The binding site on this putative HTH-type transcriptional regulator poses a mixed chemical problem. A tyrosine ring lies among charged and polar side chains, with a short loop and a further helix nearby. A binder has to cover the nonpolar surface while offering partners to the polar groups it takes out of water. The starting design is a minibinder of 65 residues in two helices.

Target sequence: MVEKRTSGRPPDVAAGQAVKAAALQLIREKGYAKMSIAAIATKAGVARQTLYNKWTSKAELVLDAVFEETGRYASEPSAEAGEHCAEQLEAFLVDVFSHLTLDGDPLRALIAAAQEDEGFRTVFRERFVLPREKIVTALLQRAQQRGELGAERDAEMLSAFIHGAFWYRLLNGQPVTPALAKSITEEVFAR

Starting binder sequence: SKEALEAELAALEALRKTLAKLVEAVDKDMKENGPTKESKATMDMLDKMNDKVMERNEKVKIALQ

The predicted pose of the binder on its target:
Amino acid sequence: MVEKRTSGRPPDVAAGQAVKAAALQLIREKGYAKMSIAAIATKAGVARQTLYNKWTSKAELVLDAVFEETGRYASEPSAEAGEHCAEQLEAFLVDVFSHLTLDGDPLRALIAAAQEDEGFRTVFRERFVLPREKIVTALLQRAQQRGELGAERDAEMLSAFIHGAFWYRLLNGQPVTPALAKSITEEVFAR
Amino acid sequence: SKEALEAELAALEALRKTLAKLVEAVDKDMKENGPTKESKATMDMLDKMNDKVMERNEKVKIALQ
């Protein structure tokens, strides 16, 4: 019997972490379409009725499992990384890349699922992709307001270039590194 | 229509809750009395029903956006 969660501490933090790991592993091994809620429950060691009762869709389960644990996909650039937006962007990318390296490749698994399932792609774009585009665009617009980046530059397009540069590495099975973060930042802020 | 989709979503939610209770009952029976060919087949059927309800729920929610 799995207890329904209320406020405060999640009722089963270890179970939530196990569900995340199981979902990501099954996406990598079987693909999103072949993954079932029952298989996730079995691999995670949780009662399947817990998953059936808690989530209304497979897409929501996968995204909640990834987002609920880390906040790494919701992080924002920190002014403590430096006075200039270039320093803040580089530090932000280094932080994002460190989570992609430490937890295996969760972003690649989510992208693959989005290519196979239109419903998942819709939710993934709305809850993950677009918010991250806005975070980077806002930083670049702030750089333009401070005179650190040319006012004529297209901040939305630059944000797309930034994301494209490291997504390309991940989709080709290559690492994302602090050196890449530095290179991306230098190209965006070229003087 | 929006009203028809909202009614379907409510029905799917009620069905999802009922299926979760049935899964729990079968799981409890299997733990107490051991699994049988019949209880395993029942659980497999319930799992497949849950998958379809969740899939339809997702499509209805997207259509309501």

All structures here are computed, and each mutation's effect is inferred from a model's assessment of the interface rather than measured.

Initially, the binder's first helix lies against target R48, Q49, Y52, N53 and T56. Its second helix runs past target R48 and Y52, along the loop carrying T56 and S57, and on to G119 and E126. Mutated positions always belong to the binder, and each step is made on, and compared with, the best design so far.

## Step 1: positions 16, 17 and 58

The mutations are R to K at position 16, K to I at position 17 and E to K at position 58. Binder R16 hydrogen-bonds to the backbone of target Y52 and N53 and rests on T56, while binder K17 has no lasting partner. Binder E58 touches target S57, near the like-charged D117.

The combination is predicted to be strongly deleterious and is dropped. No reliable binding arrangement emerges. Lysine may fail to reproduce arginine's backbone hydrogen bonds, but the three effects cannot be separated.

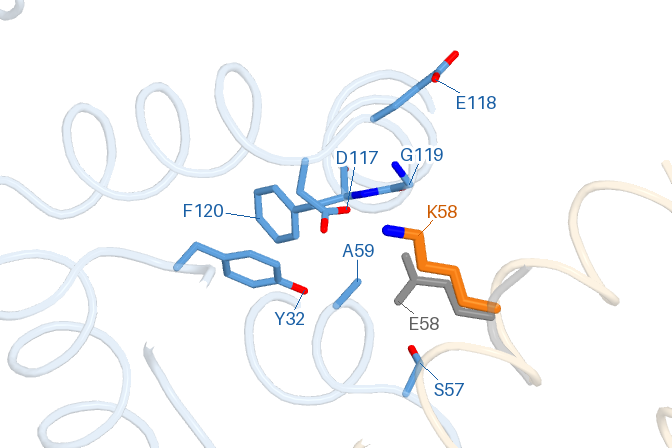
E to K at position 58, overlaid on the earlier pose, with the old side chain gray, the new one orange and target residues including S57 and D117 blue. Throughout, dashed lines are the polar contacts of just the one model drawn; the text counts only contacts that most of the models share.

## Step 2: position 2

K to R at position 2 alters a residue with no stable target contact. The change is predicted to be neutral, and lysine stays. Arginine finds no partner either, as suits an exchange of like charges away from the interface.

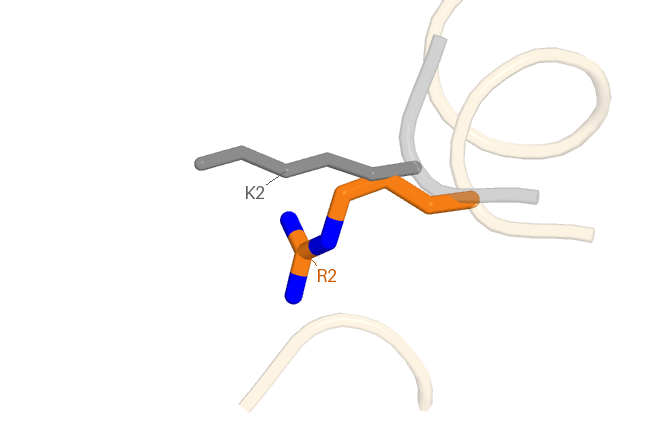
K to R at position 2, with no target residue near enough to draw.

## Step 3: positions 32, 58 and 61

This step combines E to A at position 32, E to L at position 58 and K to R at position 61. Binder E32 is unengaged, E58 sits on target S57 near D117, and binder K61 hydrogen-bonds to target T56.

Together they are predicted to be beneficial, and all are carried forward. Binder A32 remains free, L58 meets target G119, and binder R61 only grazes target T56. Replacing a repelled carboxylate with a nonpolar group plausibly helps, although that mutation is not tested alone.

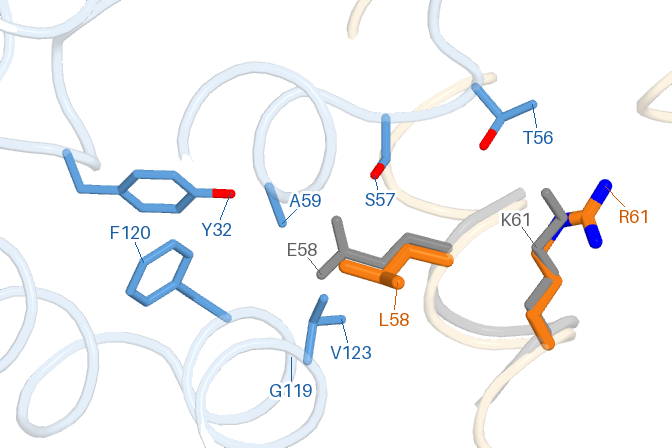
E to L at position 58 and K to R at position 61, beside target T56, S57 and G119.

## Step 4: positions 14 and 17

A to I at position 14 and K to H at position 17 replace two residues without steady partners. The pair is predicted to be beneficial and is kept. Binder H17 now hydrogen-bonds to target N53, whereas binder I14 stays off the target. Pairing imidazole with an amide is a likely contribution, though isoleucine could act indirectly.

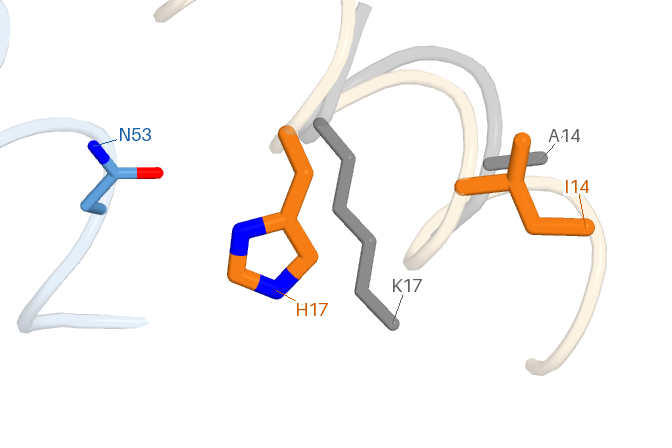
K to H at position 17 and A to I at position 14, with target N53.

## Step 5: positions 27 and 50

Here D to N at position 27 accompanies N to Q at position 50. The aspartate brushes target Q49, and the asparagine lies against target Y52.

Predicted to be strongly deleterious, the pair is discarded. Binder N27 has no steady contact, while Q50 stays on target Y52 and hydrogen-bonds to Q49. Target Y52 gains hydrogen bonds with binder D47 and D51, but binder H17 loses its bond and V23 leaves target R48 and Y52. The new polar contacts may come at the cost of unseating the first helix.

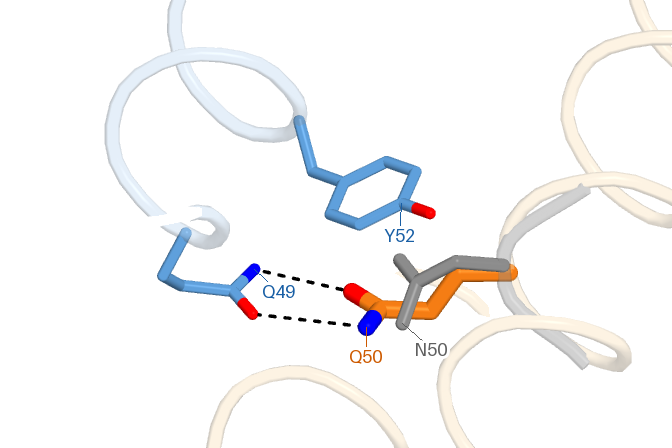
N to Q at position 50, with target Q49 and Y52.

## Step 6: positions 47 and 57

The mutations are D to R at position 47 and N to S at position 57. Binder D47 forms a salt bridge with target R48 and a hydrogen bond with Y52; binder N57 scarcely reaches target T56.

This variant is predicted to be strongly deleterious and is set aside. The binder can no longer be placed with confidence. A positive charge facing target R48 is the probable cause, although the serine may contribute.

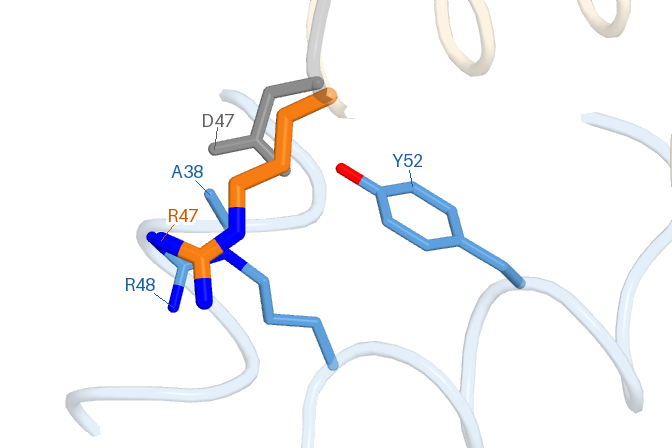
D to R at position 47, overlaid on the earlier pose, with target A38, R48 and Y52.

## Step 7: position 50

N to V at position 50 changes only the asparagine resting on target Y52. The mutation is predicted to be beneficial and joins the best design so far.

Valine keeps that contact, and its compact hydrocarbon side chain probably suits the ring better than an amide, which is costly to strip of water. Elsewhere, binder H17 settles against target N53, and binder R61 gains a hydrogen bond to target T56 and a salt bridge with E60. Binder M54 loses touch with target I37.

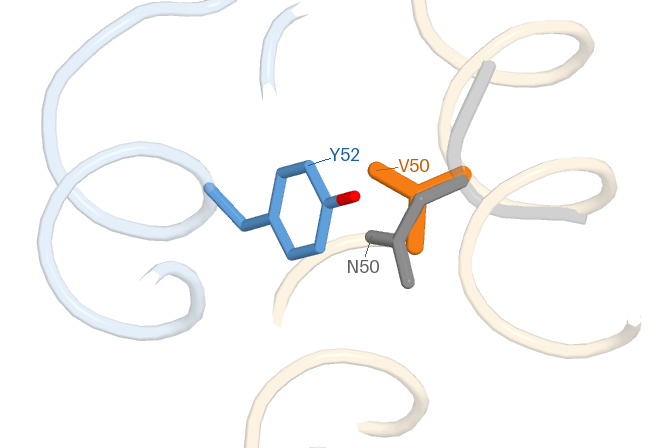
N to V at position 50, beside target Y52.

## Step 8: position 47

D to F at position 47 replaces the partner of target R48 and Y52. On its own, it is predicted to be strongly deleterious, so aspartate stays. The modelled complex becomes uncertain. Phenylalanine can supply neither the salt bridge nor the hydrogen bond, suggesting that bulk cannot substitute for the carboxylate.

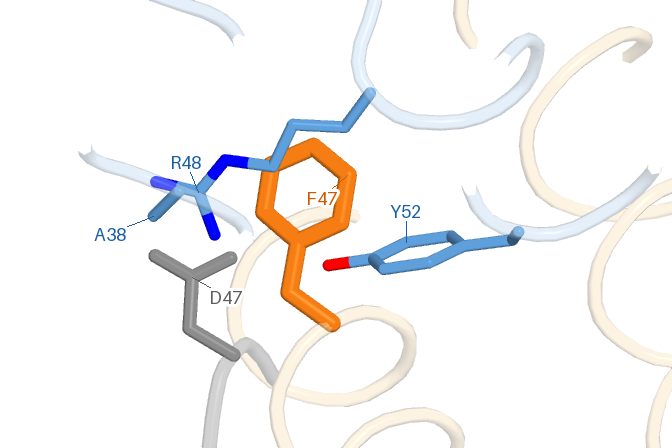
D to F at position 47, with target A38, R48 and Y52.

## Step 9: positions 20, 43 and 61

This step makes A to K at position 20, M to Y at position 43 and R to I at position 61. The alanine lightly touches target Q49, Y52 and N53, the methionine leans on target R48, and the arginine bonds to target T56 and E60.

The set is predicted to be strongly deleterious and is not retained. Without a dependable docked structure, the cause is unclear. Lysine may crowd the space that alanine occupies, but either other mutation could be responsible.

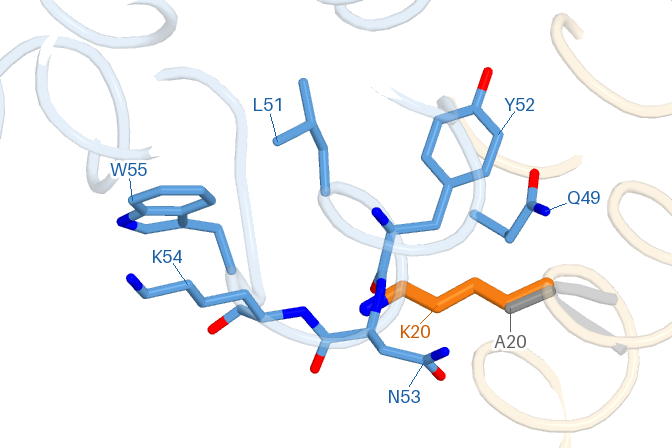
A to K at position 20, overlaid on the earlier pose, near target Q49, Y52 and N53.

## Step 10: positions 16, 58 and 61

R to T at position 16 comes with L to M at position 58 and R to F at position 61. Binder R16 holds the backbone of target Y52 and N53, binder L58 now covers target G119 and V123, and binder R61 pairs with target T56 and E60.

These mutations are predicted to be deleterious, and none is kept. Threonine merely skims target Y52, methionine preserves leucine's contacts, and phenylalanine lies on target V123. Binder M54 regains target I37, while binder H17 loses its packing against target N53. The added nonpolar contacts apparently fail to repay the lost polar bonds.

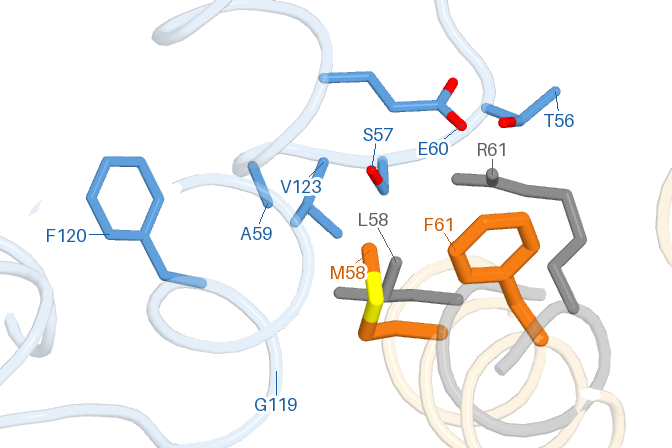
L to M at position 58 and R to F at position 61, near target T56, E60, G119 and V123.

## Step 11: positions 47, 58 and 61

The mutations are D to P at position 47, L to I at position 58 and R to Q at position 61. The old residues engage target R48 and Y52, G119 and V123, and T56 and E60, respectively.

The result is predicted to be strongly deleterious and is rejected. Isoleucine retains leucine's contacts, but proline and glutamine hardly reach the former partners. Binder V23 and M43 both leave target R48, despite some new packing by binder R16 and A20. Losing the carboxylate probably matters, and proline may also distort the helix.

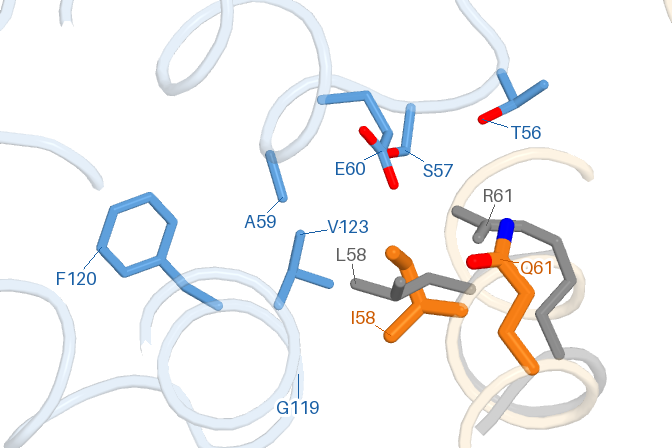
L to I at position 58 and R to Q at position 61, near target T56, E60, G119 and V123.

## Step 12: position 65

Q to R at position 65 changes the terminal residue, which just reaches target E126. It is predicted to be neutral and is not adopted. Arginine forms a salt bridge with target E126, but binder R61 loses its bonds to target T56 and E60, so gain and loss may cancel.

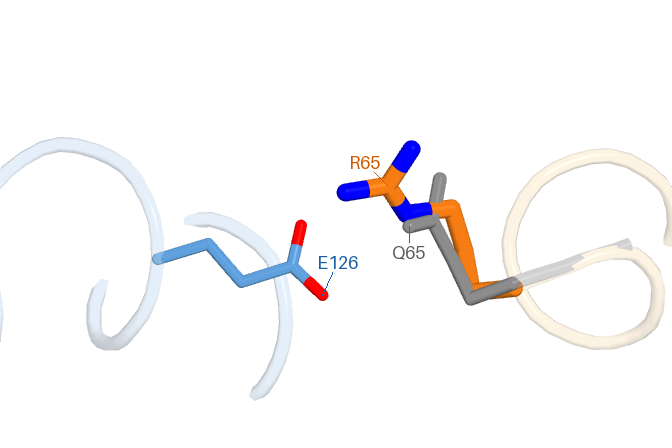
Q to R at position 65, with target E126.

## Step 13: position 65

Q to K at position 65 replaces the same glutamine beside target E126. This too is predicted to be neutral, and glutamine remains. Lysine makes the same salt bridge, with the same losses at binder R61. An ion pair at a flexible chain end may be worth little.

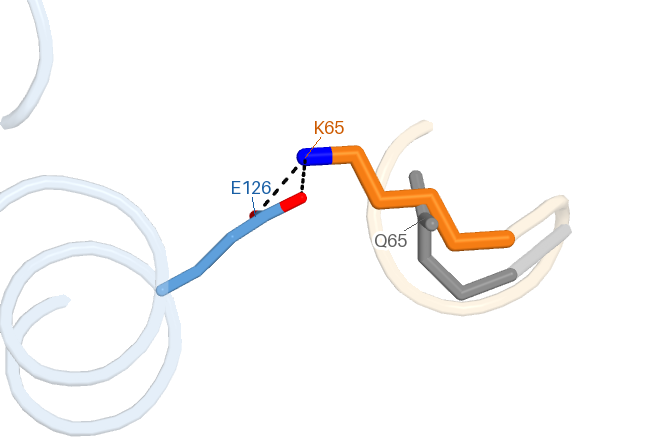
Q to K at position 65, with target E126.

## Step 14: positions 61 and 62

R to Y at position 61 is paired with I to T at position 62. The arginine bonds to target T56 and E60, and the isoleucine rests on target G119 and T122.

The pair is predicted to be neutral, leaving the best design so far unchanged. Tyrosine hydrogen-bonds to target E126, and threonine keeps only target T122. The arginine's bonds thus appear replaceable, perhaps because another polar contact compensates.

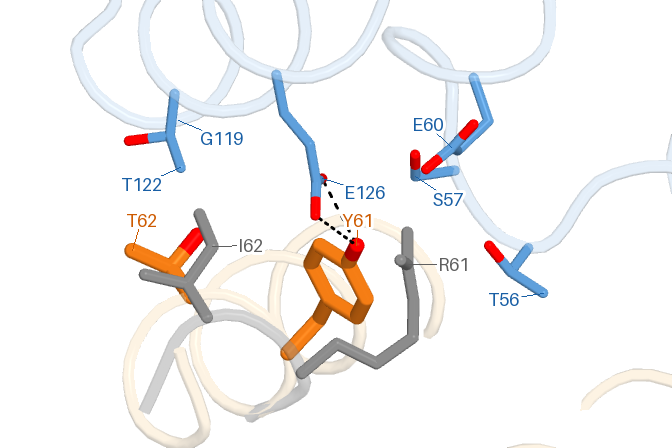
R to Y at position 61 and I to T at position 62, near target T56, E60, T122 and E126.

## Step 15: position 54

M to Q at position 54 alters a side chain nestled against target Y52, T56 and S57. The mutation is predicted to be deleterious, and methionine is retained. Glutamine keeps the loop contacts and hydrogen-bonds to the backbone of target W55, but leaves Y52; binder R61 also loses its bond to target T56. Nonpolar cover for the ring seems more valuable than the new bond.

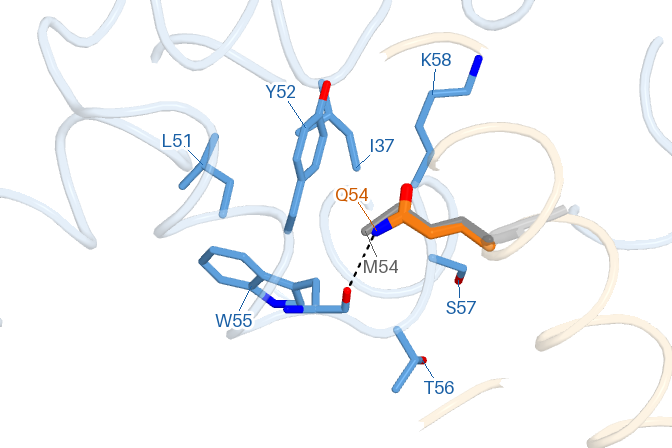
M to Q at position 54, among target Y52, W55, T56 and S57.

## What the target asks of a binder

The best design overall is the one reached in step 7, and it is predicted to be far better than the start. It carries I14, H17, A32, V50, L58 and R61.

Final binder sequence: SKEALEAELAALEILRHTLAKLVEAVDKDMKANGPTKESKATMDMLDKMVDKVMERNLKVRIALQ

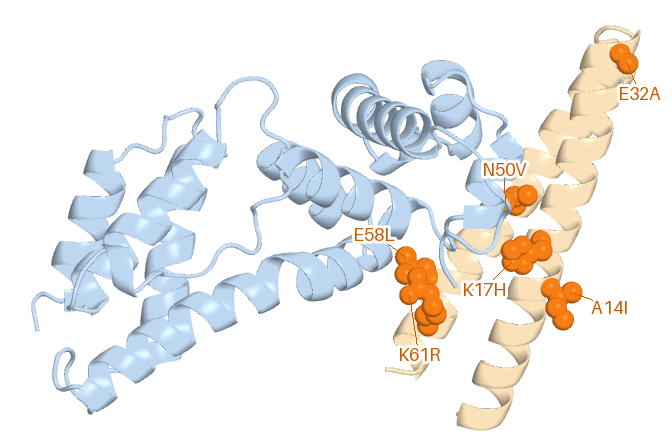
The final complex, with the target pale blue, the binder pale orange and side chains that differ from the start as orange spheres.

The predictions favor an interface centered on target R48 and Y52, with a carboxylate at binder position 47 pairing with both, and nonpolar side chains at positions 50 and 54 against the tyrosine. Single mutations support each of these preferences. Binder V23 and M43 complete this patch, though neither is tested alone.

Evidence for the flanks comes from combined mutations and is less certain. It favors binder R16 for the target backbone, H17 for target N53, and a nonpolar residue at position 58 for target G119 and V123. Binder R61 suits target T56 and E60 but appears replaceable, and a positive charge at position 65 brings no predicted gain.

The predictions argue against removing the acid at position 47, placing amides at positions 50 or 54 and, more tentatively, enlarging the residues at positions 20 and 43.